The target is the dynein light chain of Fonticula alba. Its site combines a helix bearing acidic and hydrophobic side chains with neighbouring strands and loops.

Target sequence: MSYTSQQPPTVHVKNADMSDEFRAAACEVAIEAITSFKLEREIAAHIKKTFDQRYGKTWHCIVGKSFGSYVSHDSRHFIFMQIDRQNILLFKSG

The binder is a 113-residue nanobody, which starts as: DVQLQASGGGSVQAGGSLRLSCVASQNFSSIYFAGWYRQVPGSQRERVALIFSQYTTSAGSVEGRFTISRDNAKNSIYLQMNNLKPEDSAVYYCRAAYESAYWGQGTQVTVSS

The predicted pose of the binder on its target:
């Protein structure tokens, strides 16, 4: 099995209902998670736990290359971003 | 290994302007983001402004006063700081995030009232 993955880094905010401060934090934490962990579950856990600790509960995070989603979220607490080939949904609900 | 050289700090009276510069030793086309952070003694380093591939963002406390920009040909980012206030006094650090994050040495900004 061989892996070829020389791609330029990319960061896209695909959809957001979120302050500029939260968007910056989300992208920064998500990049840290993707560069630190290999497993999508570990990436999601890092992002969710970091946001819960910094900004209060309850945040939810989904990470994957392809997925549909339909969620209810608190106003101003939703971001859907793509970092490289990983889509990341992060939102607060509860 | 990436080296970042920050410059442009200094002393200025409130209401004045400064422009910070940060030059990287590695091509900016391979970064996730770059930006400016600041720290006063006894406090955590705080995010001031970041630049990503498609957008920029800035802290609410500097909104409308500070503008981040980049020049890929010079592997540089800049922070234009207008209408400076005494609370903007800090050491300003640039950061570039490739697969690892790198920090510059910092440049002191002092704003007198």

Numbering runs sequentially along each chain, without an antibody scheme. At the outset, binder Tyr32, Phe33 and Phe52 gather around target Ile31, while binder Tyr37, Arg47 and Arg95 engage target Glu28. Every structure and outcome we discuss is a computational prediction, with no laboratory measurement behind it. Each design is made from, and compared with, the best so far, which we call the working design. Substitutions always refer to the binder.

## Design 1: S29Y, F33K, F52V, Q54T

We begin with S29Y, F33K, F52V and Q54T, and predicted affinity falls sharply. Binder Phe33 and Phe52 originally cover target Ile31, with Phe52 also reaching target Val11 and Cys27. The variant cannot be placed reliably on the target. Losing both rings is a plausible cause, though we cannot separate the four substitutions.

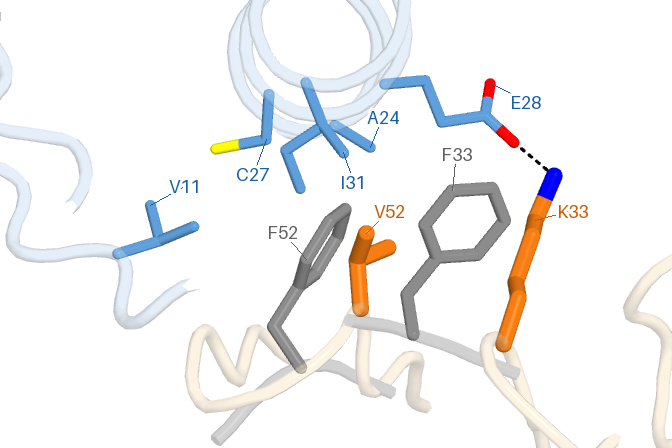
F52V and F33K near target Val11, Cys27, Glu28 and Ile31, with old side chains in gray, new ones in orange and target residues in blue. Here and below, any dashes link polar atoms that lie close in one sampled model; the text follows the consensus of the predictions, so the two can differ.

## Design 2: A97H

A97H, in CDR3, is expected to enhance affinity greatly. Alanine makes no lasting contact, whereas histidine rests against target Ile31 and Glu32 and hydrogen-bonds to target Thr35. A compact ring with polar nitrogens seems well suited to this partly hydrophobic, partly polar stretch of helix. This becomes the working design.

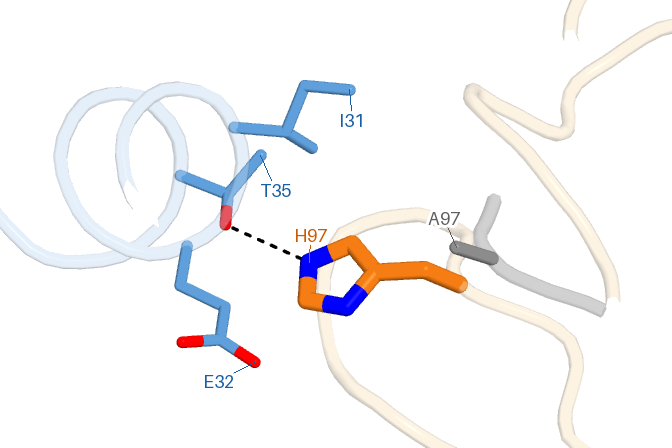
A97H beside target Ile31, Glu32 and Thr35.

## Design 3: S30N, F33W, Q54S, R95K

Together, S30N, F33W, Q54S and R95K are predicted to weaken binding. Binder Trp33 keeps the partners of phenylalanine, but Lys95 loses arginine's salt bridges to target Glu28 and Glu32, and some framework packing against the helix disappears. Arginine's broad charged group may span the glutamates better than lysine can, although the other substitutions could contribute.

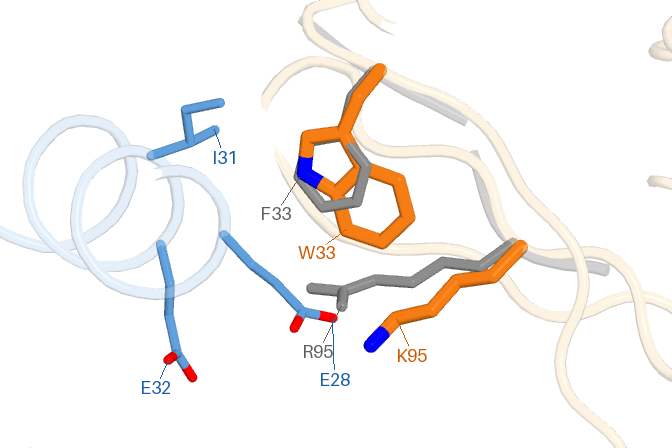
F33W and R95K with target Glu28, Ile31 and Glu32.

## Design 4: I31L

With I31L, in CDR1, predicted affinity rises. Both isoleucine and leucine only graze target Pro9, so the contacts do not explain the gain. We carry Leu31 forward alongside His97.

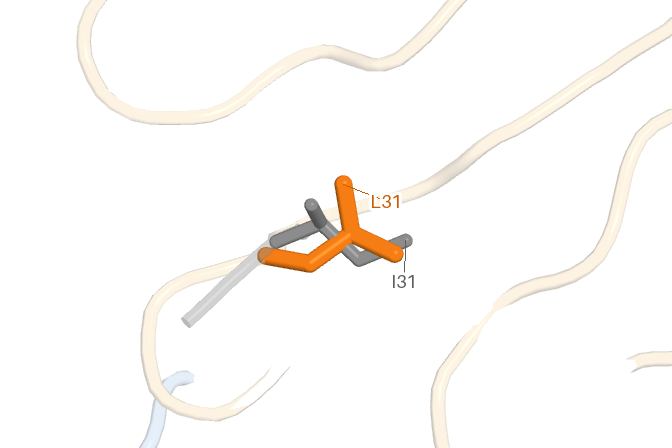
I31L, with no target residue near enough to draw.

## Design 5: E99P

E99P, in CDR3, is expected to reduce affinity substantially. Glutamate only brushes target Thr35, while the proline variant gains a backbone hydrogen bond to it. That contact cannot account for the loss; perhaps proline's rigid ring constrains the loop unfavorably.

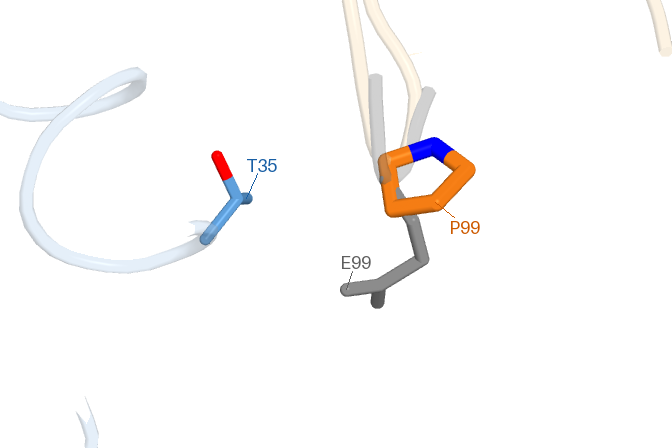
E99P next to target Thr35.

## Design 6: H97N

Next comes H97N, and predicted affinity falls steeply. Histidine's contacts with target Ile31, Glu32 and Thr35 give way to a complex whose arrangement is uncertain. Asparagine can also form hydrogen bonds, which suggests that polarity is insufficient without the ring's reach and surface.

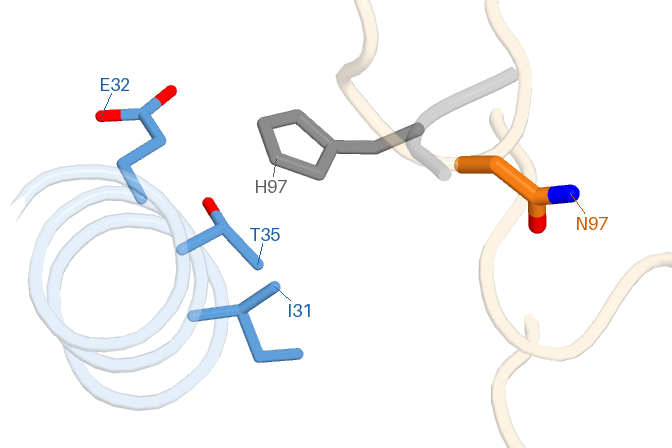
H97N overlaid on the working design's pose, beside target Ile31, Glu32 and Thr35.

## Design 7: Q54L

Q54L, in CDR2, leaves predicted affinity about the same. Glutamine lies against target His12, and leucine finds no consistent partner, so this contact appears to contribute little. The working design keeps Gln54.

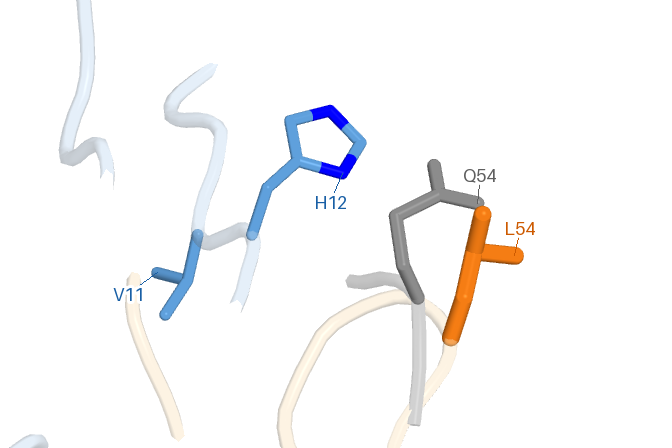
Q54L near target Val11 and His12.

## Design 8: S29Y, S30T, Y55W, E99D

The combination of S29Y, S30T, Y55W and E99D is predicted to strengthen binding. Where serine hardly reaches the target, binder Tyr29 lies against target Gln6 and Pro8 and hydrogen-bonds to the Gln6 backbone. In CDR2, Trp55 retains tyrosine's contact with target Val13 and extends to Cys27. Binder positions 30 and 99 stay peripheral. The larger aromatics plausibly bury more surface, but neither is tested alone. All four substitutions enter the working design.

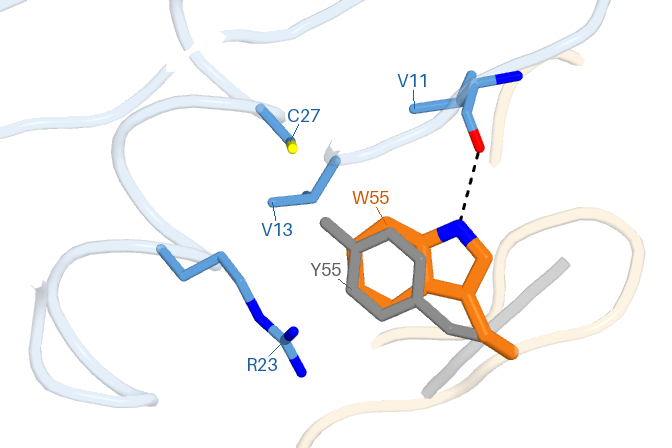
Y55W among target Val11, Val13, Arg23 and Cys27.

## Design 9: Y32R

When we make Y32R in CDR1, predicted affinity falls. Arginine keeps contact with target Pro9, Ile31 and Thr35 and replaces a hydrogen bond to target Asp84 with a salt bridge, but it loses target Ile83. The charge pair apparently cannot make up for tyrosine's fit in this largely hydrophobic spot.

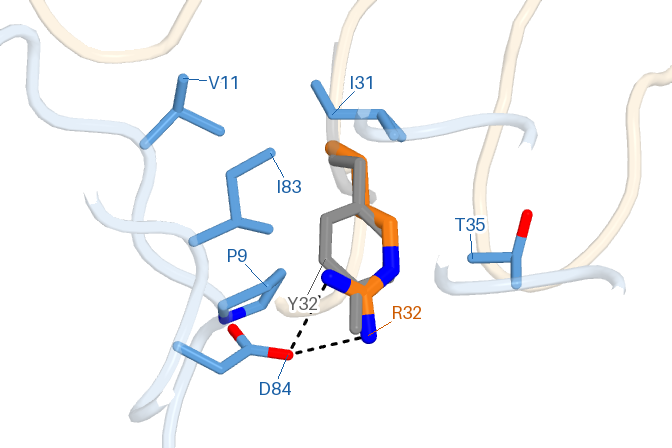
Y32R among target Pro9, Ile31, Thr35, Ile83 and Asp84.

## Design 10: Y29S, T30S, H97F, D99S

Y29S, T30S, H97F and D99S together are expected to reduce affinity. Binder Ser29 lets go of target Gln6, and Phe97 sits against the helix but cannot hydrogen-bond to target Thr35. In the framework, Leu50 gains packing while Tyr37 loses it. Either missing hydrogen bond could matter, but their effects are entangled.

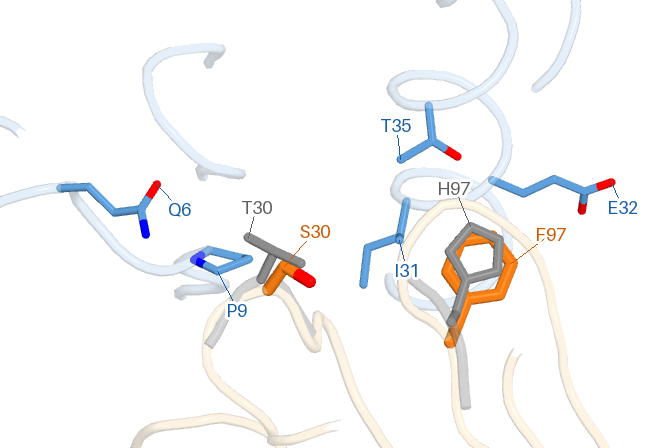
H97F and T30S with target Gln6, Pro9, Ile31, Glu32 and Thr35.

## Design 11: L31F, W55F, T57S, H97Y

With L31F, W55F, T57S and H97Y, predicted affinity falls. Binder Tyr97 preserves histidine's contacts, including the hydrogen bond, and Phe55 keeps tryptophan's partners. Binder Ser57 trades packing against target Ala24 for a hydrogen bond to the backbone of target Asp20. Elsewhere some contacts form, while binder Tyr29 loses its hydrogen bond and Tyr37 its packing. This mixed picture identifies no single cause.

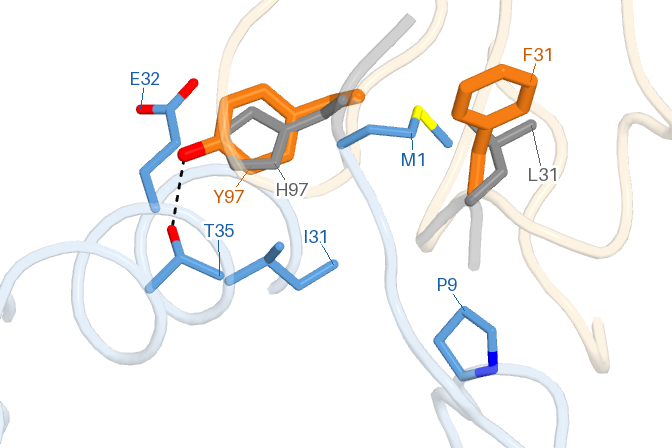
H97Y and L31F with target Pro9, Ile31, Glu32 and Thr35.

## Design 12: Y29D, F52I, S53D, W55F

Y29D, F52I, S53D and W55F are predicted to weaken binding markedly. Binder Ile52 keeps target Val11 but loses Cys27 and Ile31, while binder Phe55 and Asp29 only skim the surface. Thinner hydrophobic packing is a likely explanation, and two added aspartates may also suit this acidic site poorly.

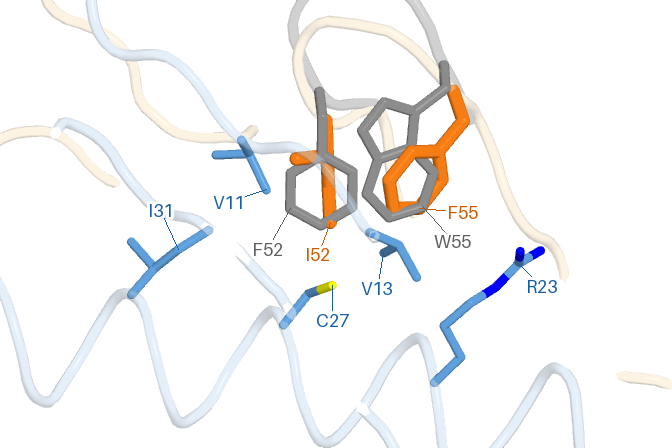
F52I and W55F facing target Val11, Val13, Cys27 and Ile31.

## Design 13: T30S, L31F, S58Y, H97F

Now we combine T30S, L31F, S58Y and H97F, and predicted affinity falls a long way. Binder Phe97 again lacks the hydrogen bond to target Thr35, and the other new side chains make only glancing contacts. Binder Tyr29 also loses its hydrogen bond, and Tyr37 its packing against target Glu28. The contacts leave unclear why this loss exceeds that of Design 10.

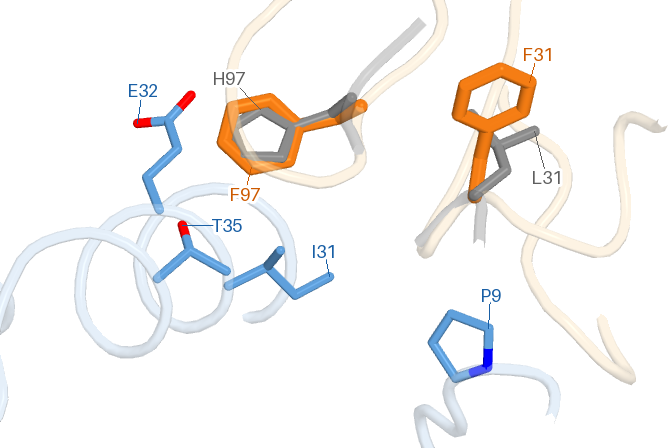
H97F and L31F near target Pro9, Ile31, Glu32 and Thr35.

## Design 14: R95F

R95F, in CDR3, is expected to reduce affinity severely. Arginine forms salt bridges with target Glu28 and Glu32, and with phenylalanine no dependable binding geometry emerges. An uncharged ring cannot pair with those carboxylates, so this single substitution supports an anchoring role for binder Arg95.

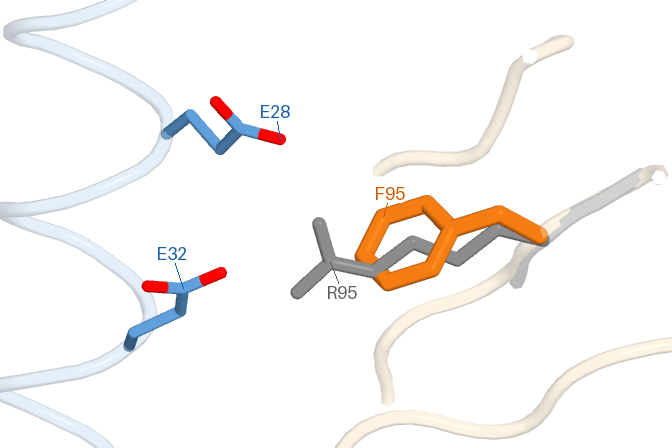
R95F superimposed on the working design's pose, beside target Glu28 and Glu32.

## Design 15: Y29A, S53N, S58H, A59G

After Y29A, S53N, S58H and A59G, predicted affinity is essentially unchanged. Binder Ala29 gives up tyrosine's hold on target Gln6 and Pro8, while binder Asn53 gains a hydrogen bond to the backbone of target Pro9. Binder positions 58 and 59 still make little or no contact. Either the changes offset each other, or Tyr29 matters less than its contacts suggest. We keep the working design.

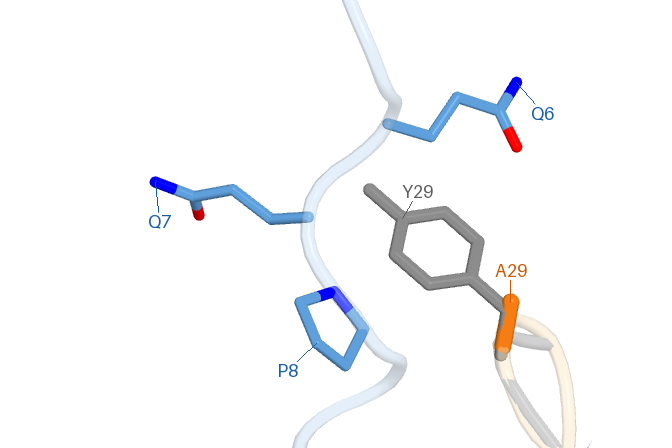
Y29A beside target Gln6, Gln7 and Pro8.

## Design 16: H97A

H97A restores the starting residue and is predicted to weaken binding greatly. Alanine's methyl group cannot replace histidine's packing against target Ile31 and Glu32 or its hydrogen bond to Thr35, and the binder's placement becomes uncertain. The other retained substitutions apparently cannot compensate.

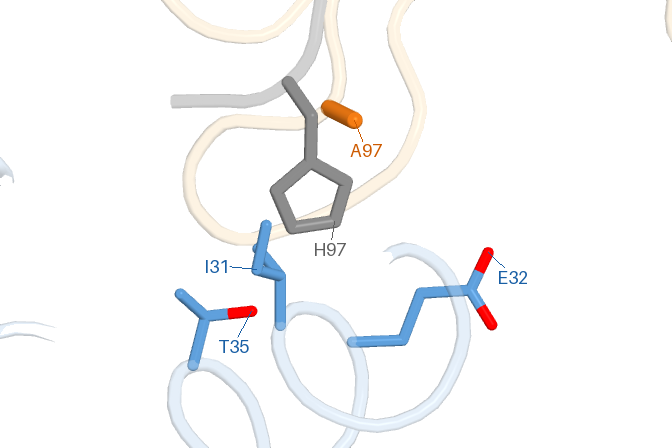
H97A laid onto the working design's pose, with target Ile31, Glu32 and Thr35.

## What this target asks of a binder

The best overall is Design 8, which carries S29Y, S30T, I31L, Y55W, A97H and E99D and has a far higher predicted affinity than the start.

Its sequence is: DVQLQASGGGSVQAGGSLRLSCVASQNFYTLYFAGWYRQVPGSQRERVALIFSQWTTSAGSVEGRFTISRDNAKNSIYLQMNNLKPEDSAVYYCRAHYDSAYWGQGTQVTVSS

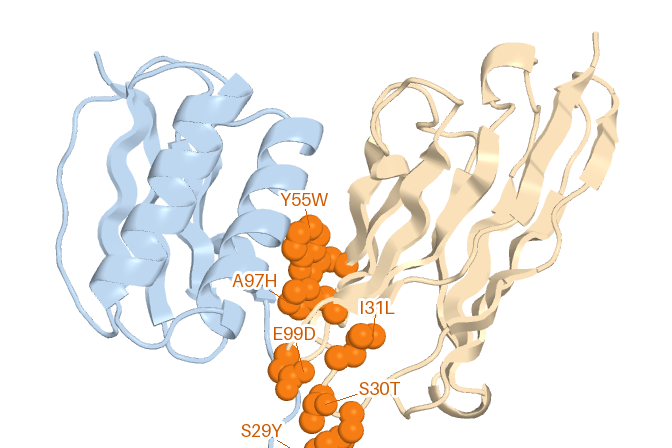
The whole final complex, with the target in pale blue, the binder in pale orange and side chains that differ from the start as orange spheres.

Along the target's helix, the predictions favor arginine at binder position 95, pairing with target Glu28 and Glu32, while framework Tyr37 and Arg47 also engage Glu28. At binder position 97 they favor histidine, which both packs against the helix and hydrogen-bonds to target Thr35. Alanine and asparagine fare much worse there; phenylalanine and tyrosine appear only in losing combinations.

Over the hydrophobic surface, the predictions favor aromatic side chains: binder Tyr32 by target Pro9 and Ile83, binder Phe33 and Phe52 around target Ile31, and binder Trp55 against target Val13 and Cys27. Of these, only position 32 is tested alone. They also prefer leucine to isoleucine at binder position 31, for no evident reason, while the contacts of binder Tyr29 and Gln54 look more dispensable.

To follow the predictions, then, we should avoid removing the charge at binder position 95, shrinking His97 or the central aromatics, trading Tyr32 for a salt bridge, or placing proline at position 99.